Minibinder edits against a putative restriction endonuclease domain

The site posed a mixed chemical problem: an open strand edge offering backbone hydrogen bonds lay beside nonpolar helix and loop side chains, with lysines and acidic residues scattered among them. A binder had to cover this surface without stranding charged groups away from water. The target was a putative restriction endonuclease domain-containing protein from Alphaproteobacteria, possibly just one domain of it. All structures and binding outcomes here came from computational prediction, not measurement.

Target sequence: MGAIFDRPQIPTKHRFDVDAYYKLAEAGILPNPHRVELIDGEIIDLNAIGSPHAAITTRLTRQFIRAVGDLAIISVQNPLRLDSYNEPEPDLLVLRPRADDYQANHPGAADVLLLIEVSETSLGHDRGRKLALYAKFGVPEVWIVDIAGAAVEVCRQPKDGAYVSQERRTSGMLAPALVKGIEIDVAALLA

Starting binder, 63 residues: MKIEKIKVPAYLTEDGKWDVLGIEIEGLIEANLIEEDDKRYLLVKTKNKDSDTKTYSAYRLKK

The two are predicted to dock like this:
Amino acid sequence: MGAIFDRPQIPTKHRFDVDAYYKLAEAGILPNPHRVELIDGEIIDLNAIGSPHAAITTRLTRQFIRAVGDLAIISVQNPLRLDSYNEPEPDLLVLRPRADDYQANHPGAADVLLLIEVSETSLGHDRGRKLALYAKFGVPEVWIVDIAGAAVEVCRQPKDGAYVSQERRTSGMLAPALVKGIEIDVAALLA
Amino acid sequence: MKIEKIKVPAYLTEDGKWDVLGIEIEGLIEANLIEEDDKRYLLVKTKNKDSDTKTYSAYRLKK
Repeated sequence: MGAIFDRPQIPTKHRFDVDAYYKLAEAGILPNPHRVELIDGEIIDLNAIGSPHAAITTRLTRQFIRAVGDLAIISVQNPLRLDSYNEPEPDLLVLRPRADDYQANHPGAADVLLLIEVSETSLGHDRGRKLALYAKFGVPEVWIVDIAGAAVEVCRQPKDGAYVSQERRTSGMLAPALVKGIEIDVAALLA
Repeated sequence: MKIEKIKVPAYLTEDGKWDVLGIEIEGLIEANLIEEDDKRYLLVKTKNKDSDTKTYSAYRLKK
């Protein structure tokens, strides 16, 4: 114990929970609070959305709303609350219907039928981290639209923090496993 | 609640990282002291080497 008192104390890295996250945003500490997400207690500042990313999100939004009508809710670039330390902001969610359109509370993992992330660059460390997070919380199906690679990566069957089924599509018709009525021409989406 | 943001000096080390209040930070963009309620934090913004994203991280400091 005497030798320990001679050492400087190492500061502990702090994990923000959702309450602190919203307090920082409300206080103006986060200069762009509409373009942030909370991942494992860290606040991630998202890049500006380029026009190719926006075009793909627009195509998906239009087609999905027409396909599902009132049978599902299409949520675009809104929060998904996985737990107190994890609130990502996916590019698109297909959610189970809820009468208040999630006005009272953000959706959780159990509400998600399909999650879509759109990527303008190569998949990086942060994308792998988020994919593992979605699998850990049981998000049933994730599509990663890889603009640079002109492909859609389809991840299904979450188990033990990973997706058992992962396949890469460059063409043909793609449909989510849990949502009837949605069918996307992969090549046309990426054109 | 009152949050006060104070910029904190950073010093470049020999290995190309930044020293902020004795904490070694890679990819530093910005460092600030923040007080929230009774707690003090060193809030750092960093750029990840492997992605386009920027991250805010915090280190809780003793009062």

In the starting model, the binder's last strand made backbone hydrogen bonds from K54, Y56 and A58 to target D45, I43 and H14, respectively. Binder E36 formed a salt bridge with K23 on a target helix, and binder S51 and T53 hydrogen-bonded to target D126. Edits always refer to the binder. Each candidate was built from and compared with the incumbent, the best design up to that point.

Candidate 1. For D52S+Y56V, the predicted binding outlook was negative. No reliable pose emerged. Binder D52, in a loop, had only grazed target N47 and T121, while the Y56 ring had rested against target L30 and I43. Valine offers much less surface than tyrosine, but the loss could not be assigned to either edit.

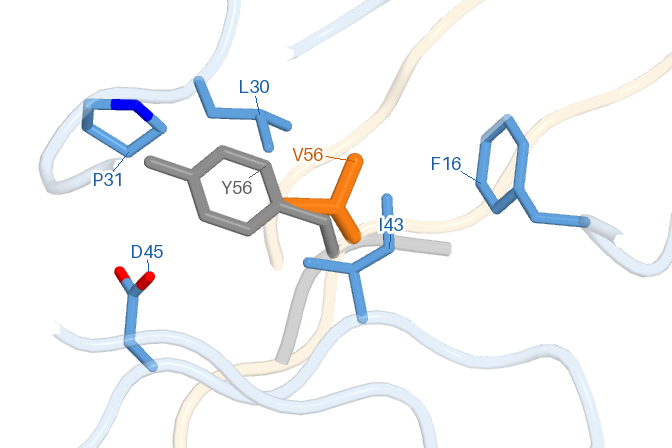
Y56V near target L30, P31 and I43, with the old side chain gray, the new one orange and target residues blue. Only one of the repeated predictions is pictured each time, with dashes for its possible hydrogen bonds; the discussion ignores those that don't recur across predictions.

Candidate 2. The predicted affinity of T53V+Y56F came out behind the starting design's. Binder F56 kept the tyrosine's contacts and also reached target P31 and D45. In the preceding loop, V53 lacked the hydroxyl of threonine and only brushed target I44, H125 and D126. The hydrogen bonds from binder positions 51 and 53 to target D126 disappeared, a possible cost that was not isolated.

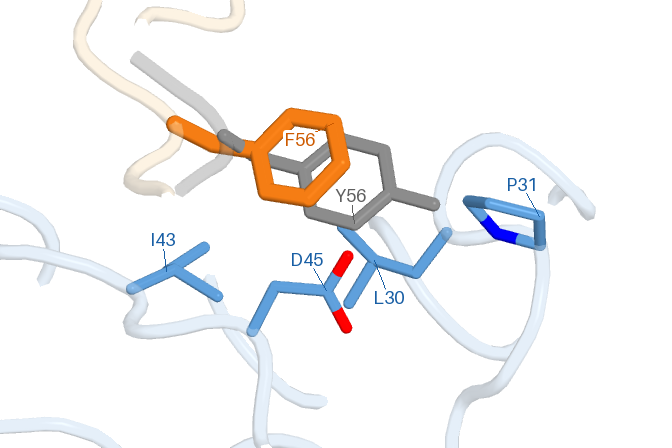
Y56F with target L30, P31, I43 and D45.

Candidate 3. The E36L variant was expected to gain a great deal of affinity. The glutamate, on the binder's fourth strand, had paired with target K23, whereas leucine nestled against A20, K23 and L24 on that helix. Neighboring binder D37 took over the salt bridge, S57 gained a hydrogen bond to target E42, and Y59 reached target T12. Leucine probably covered a nonpolar patch that suited a carboxylate poorly, without sacrificing the charge pairing. This became the incumbent.

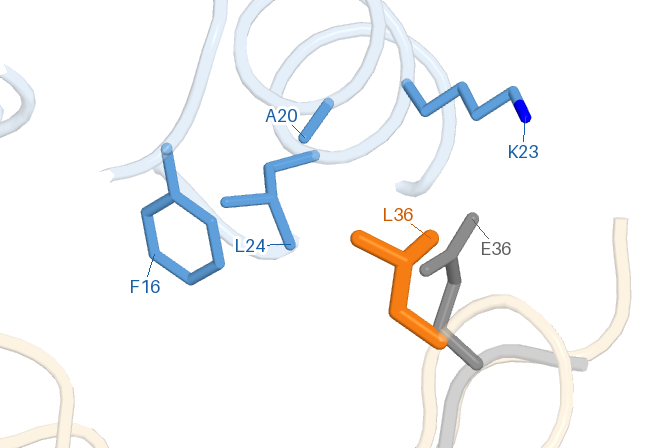
E36L beside target F16, A20, K23 and L24.

Candidate 4. The A58D change seemed to hurt predicted binding badly. Binder position 58, in the last strand, kept its backbone bond to target H14, but now pressed a carboxylate against H14 and F16. Binder L36 lost target A20, D37 lost its salt bridge, and Y41 lost target H14. The site probably had too little room, and too little water, for a larger, charged group.

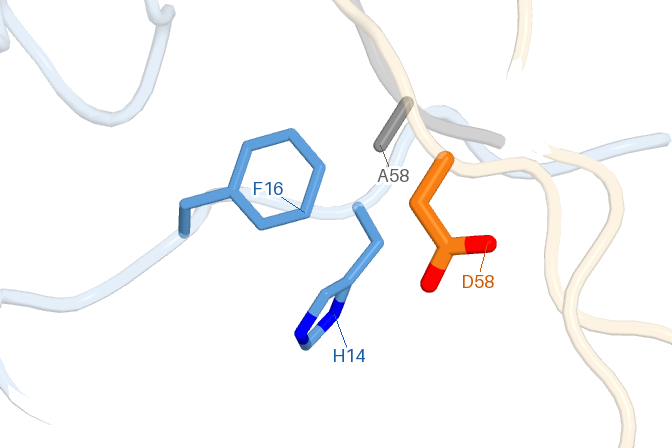
A58D next to target H14 and F16.

Candidate 5. K54L left the modelled hold on the target about as it was. Both side chains allowed the same backbone bond to target D45. Binder L21 gained contact with target P11, while the salt bridge from binder K45 to target D45 and the bond from binder T53 to target D126 lapsed. The lysine at position 54 appeared dispensable, and the incumbent stayed.

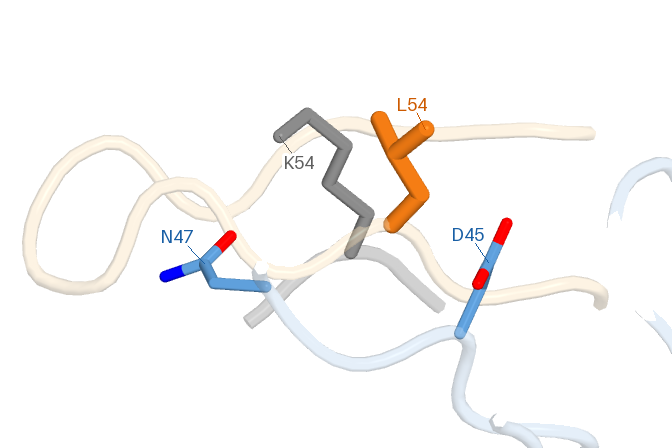
K54L near target D45 and N47.

Candidate 6. Once E4K+K54F was made, the predicted interaction was strengthened. Binder loop position 4 had no lasting target contact before or after, and F54 simply kept the backbone bond to target D45. Binder L21 reached target P11, but the K45 salt bridge and the S51 and T53 bonds to target D126 were lost. These contacts did not explain the gain. Both edits passed into the new incumbent.

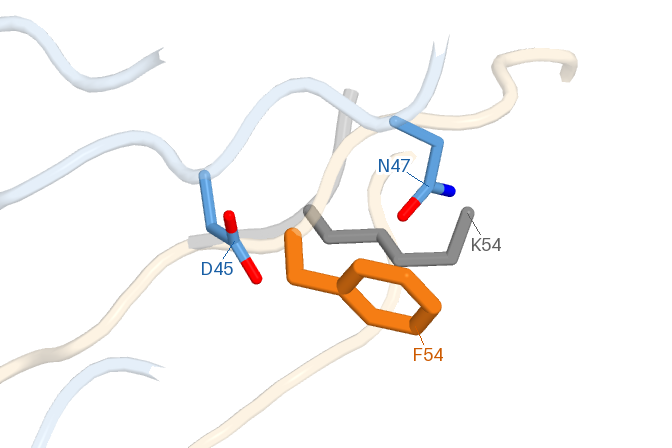
K54F near target D45 and N47.

Candidate 7. For T53F+Y56F+A58D+Y59L, the predicted binding outlook was strongly negative. The binder could not be placed with confidence. The edits ran along its last strand and the preceding loop, replacing among others Y59, which had covered target P11, T12 and K13. A58D had been damaging alone and was the natural suspect, though the other edits may have contributed.

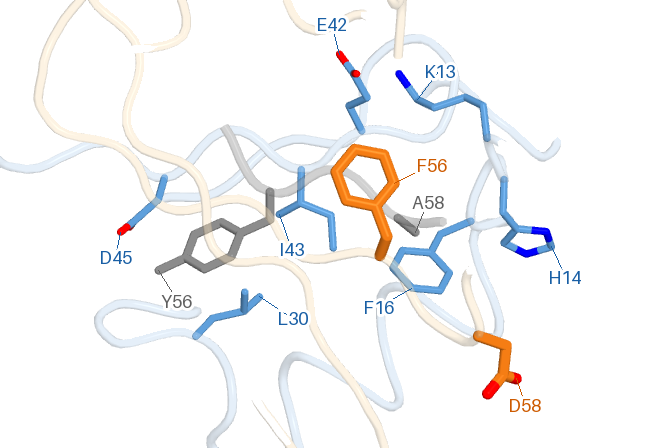
Y56F and A58D laid onto the earlier design's pose, with target H14, F16, L30 and I43.

Candidate 8. The computed affinity of I34M+K45R+F54Y+R60M came out far behind the incumbent's. Binder M34 settled against target F16 and L24, Y54 added side-chain contact with target D45, and R45 only skimmed target P31 and D45. At the end of the last strand, M60 lost the backbone bond that R60 had made to target T12. Binder L21, Y41 and A58 also lost contact with target P11, F16 and H14, respectively. Loosening at this end may have outweighed the new contacts.

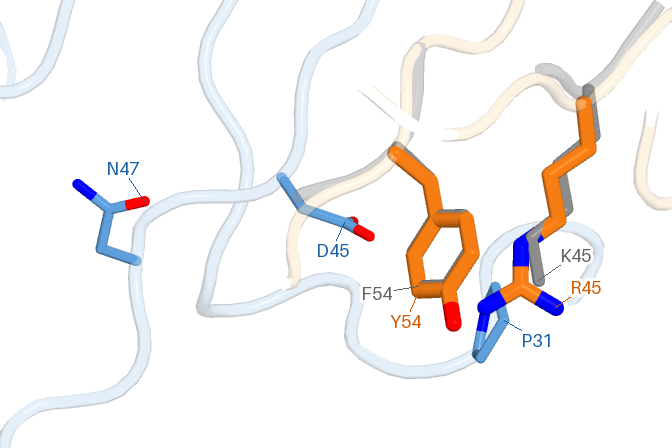
F54Y and K45R with target P31, D45 and N47.

Candidate 9. The I3K+L21Y+F54T+Y56V variant was expected to keep roughly the incumbent's affinity. Binder K3 gave up the isoleucine's contacts with target A27 and I29, while Y21 stayed on target P11. Binder T54 and V56 kept their backbone bonds, although V56 lost the ring's side-chain contacts. Elsewhere, binder I34 reached target I29, K45 regained its salt bridge, and D50 made a backbone bond to target G124. Valine at position 56 was thus tolerable in this setting, perhaps through compensation. Nothing was carried forward.

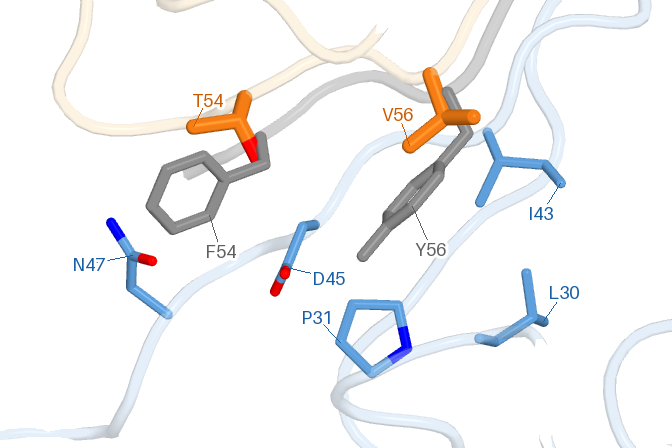
Y56V and F54T with target L30, P31, I43, D45 and N47.

Candidate 10. The D37E+T53N+A58H+R60S change seemed to hurt predicted binding severely. No dependable pose remained. The edits altered the binder's salt-bridge partner for target K23, a lightly engaged loop residue, and the residues backbone-bonded to target H14 and T12. Histidine at position 58 may have crowded target H14 and F16, but it was not tested alone.

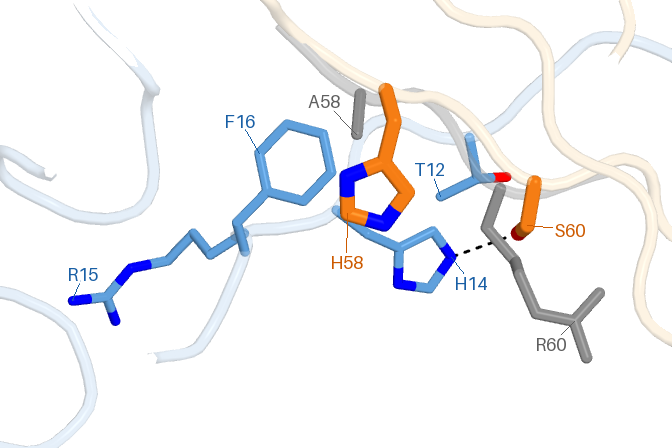
A58H and R60S near target T12, H14, R15 and F16.

Candidate 11. Y56I left the predicted hold on the target essentially unchanged. Isoleucine kept the backbone bond and side-chain contact with target I43, and exchanged target L30 for P31. Binder K45 regained its salt bridge to target D45, while the A58 side chain lost target H14. A branched aliphatic residue apparently served as well as the ring, and the incumbent was retained.

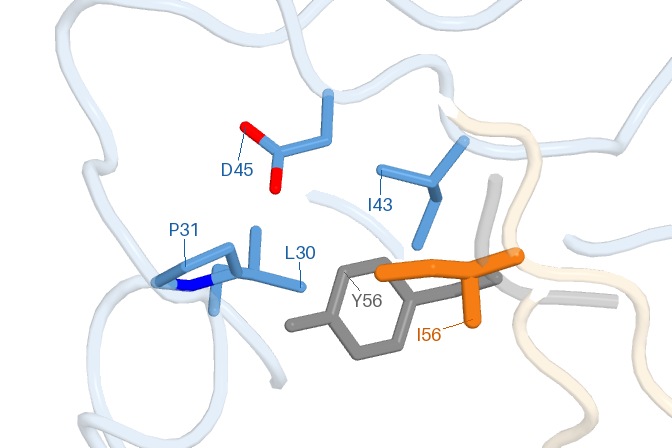
Y56I with target L30, P31, I43 and D45.

Candidate 12. Once L36E+F54K was made, the modelled interaction was severely undermined. Both edits restored starting residues, and the pose shifted. Binder E36 barely reached target K23, where leucine had covered A20, K23 and L24, and the D37 salt bridge vanished. Binder K54 kept its backbone bond. Given candidate 3, losing the leucine was probably the main cause.

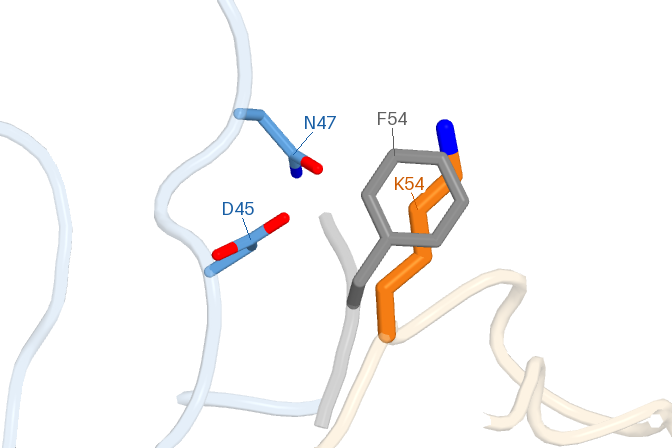
F54K near target D45 and N47.

Candidate 13. For F54V, the predicted binding outlook was neutral. Valine preserved the backbone bond to target D45 and added side-chain contact with it. Binder position 54 therefore did not seem to need an aromatic ring. The incumbent kept F54.

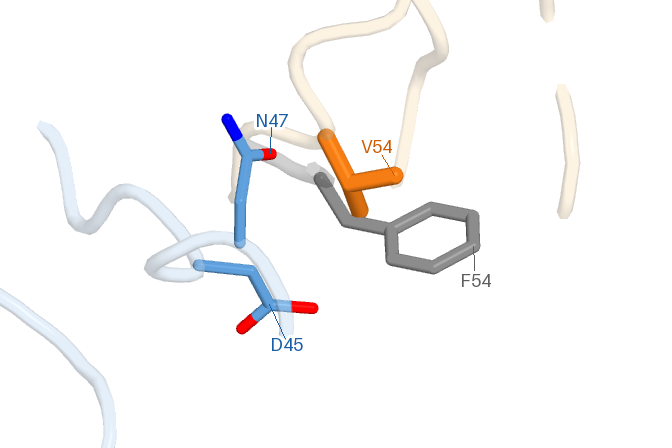
F54V near target D45 and N47.

Candidate 14. The predicted affinity of K45V+F54R+Y56I+S57W came out behind the incumbent's. Binder R54 formed a salt bridge with target D45, and V45 and I56 both met target P31. W57 leaned on target K13 but gave up the serine's hydrogen bond to target E42. As in candidate 8, binder L21, Y41 and A58 lost contacts around target P11, F16 and H14. The new charge pair did not offset the combined changes.

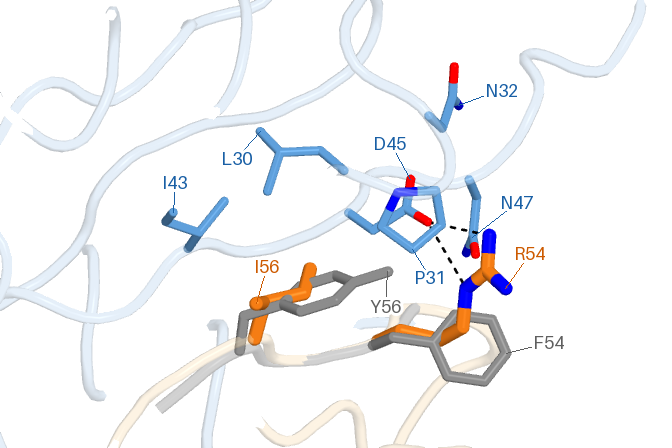
Y56I and F54R with target L30, P31, I43 and D45.

Candidate 15. The K62L variant was expected to keep about the same affinity. In the binder's tail, lysine and leucine alike only grazed target Q9, so the position was probably too peripheral to matter. The edit was dropped.

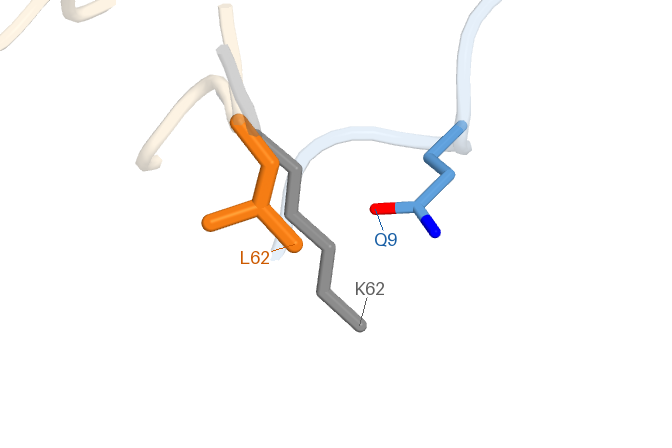
K62L near target Q9.

Candidate 16. The I23L+D38G+Y56I+L61I change seemed to help predicted binding. Binder L23, on the third strand, reached target I10 as well as P11, and I61 stayed against P11. Loop position 38 had no steady target contact either way. Binder I56 met target P31 and I43, and the K45 salt bridge returned. Since Y56I alone had been neutral, wider coverage of the target's I10 and P11 loop was a plausible contributor, though no edit could be credited individually. All four were kept.

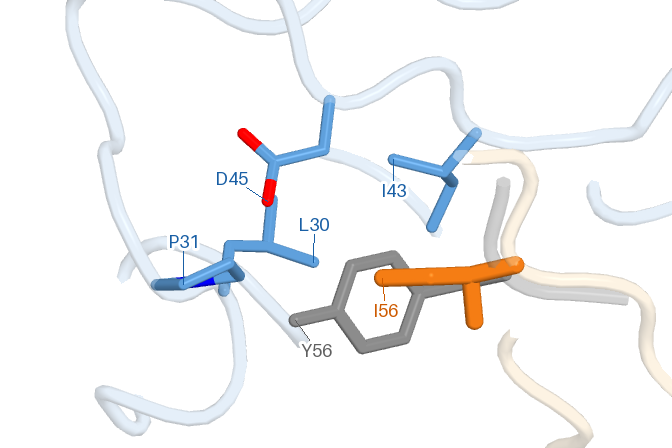
Y56I with target L30, P31, I43 and D45.

Candidate 16 was the best design overall, carrying E4K+I23L+E36L+D38G+K54F+Y56I+L61I. It was predicted to bind far better than the start, with a confidently modelled interface.

Final binder: MKIKKIKVPAYLTEDGKWDVLGLEIEGLIEANLIELDGKRYLLVKTKNKDSDTFTISAYRIKK

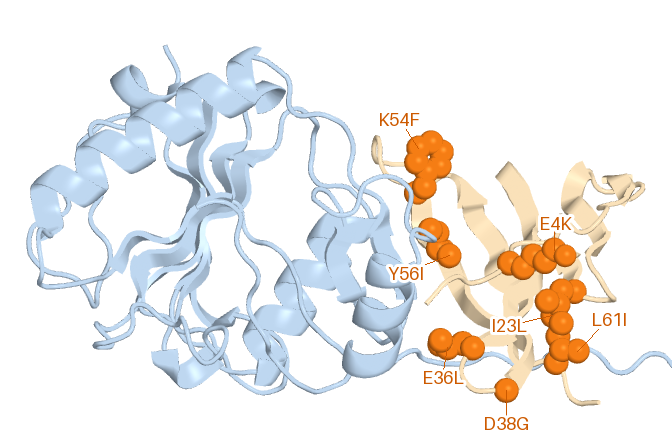
The final complex, with the target pale blue, the binder pale orange and side chains that differ from the start as orange spheres.

The predictions favored a binder strand whose backbone paired with target D45, I43, H14 and T12 through positions 54, 56, 58 and 60. The clearest side-chain preferences were leucine at binder position 36, against target A20, K23 and L24, and a small alanine at 58, against target H14 and F16. Binder position 56 accepted tyrosine or isoleucine, and 54 tolerated several side chains. The best design also had an acid at 37 for target K23, serine at 57 for target E42, and nonpolar or aromatic residues at 21, 23, 59 and 61 around target P11 and at 41 and 43 on target F16, although these were not tested singly. The predictions argued against acids at binder positions 36 and 58 and, less directly, against bulk at 58 or edits that loosened the contacts from target P11 to F16. Added salt bridges to target D45 did not reliably improve predicted binding.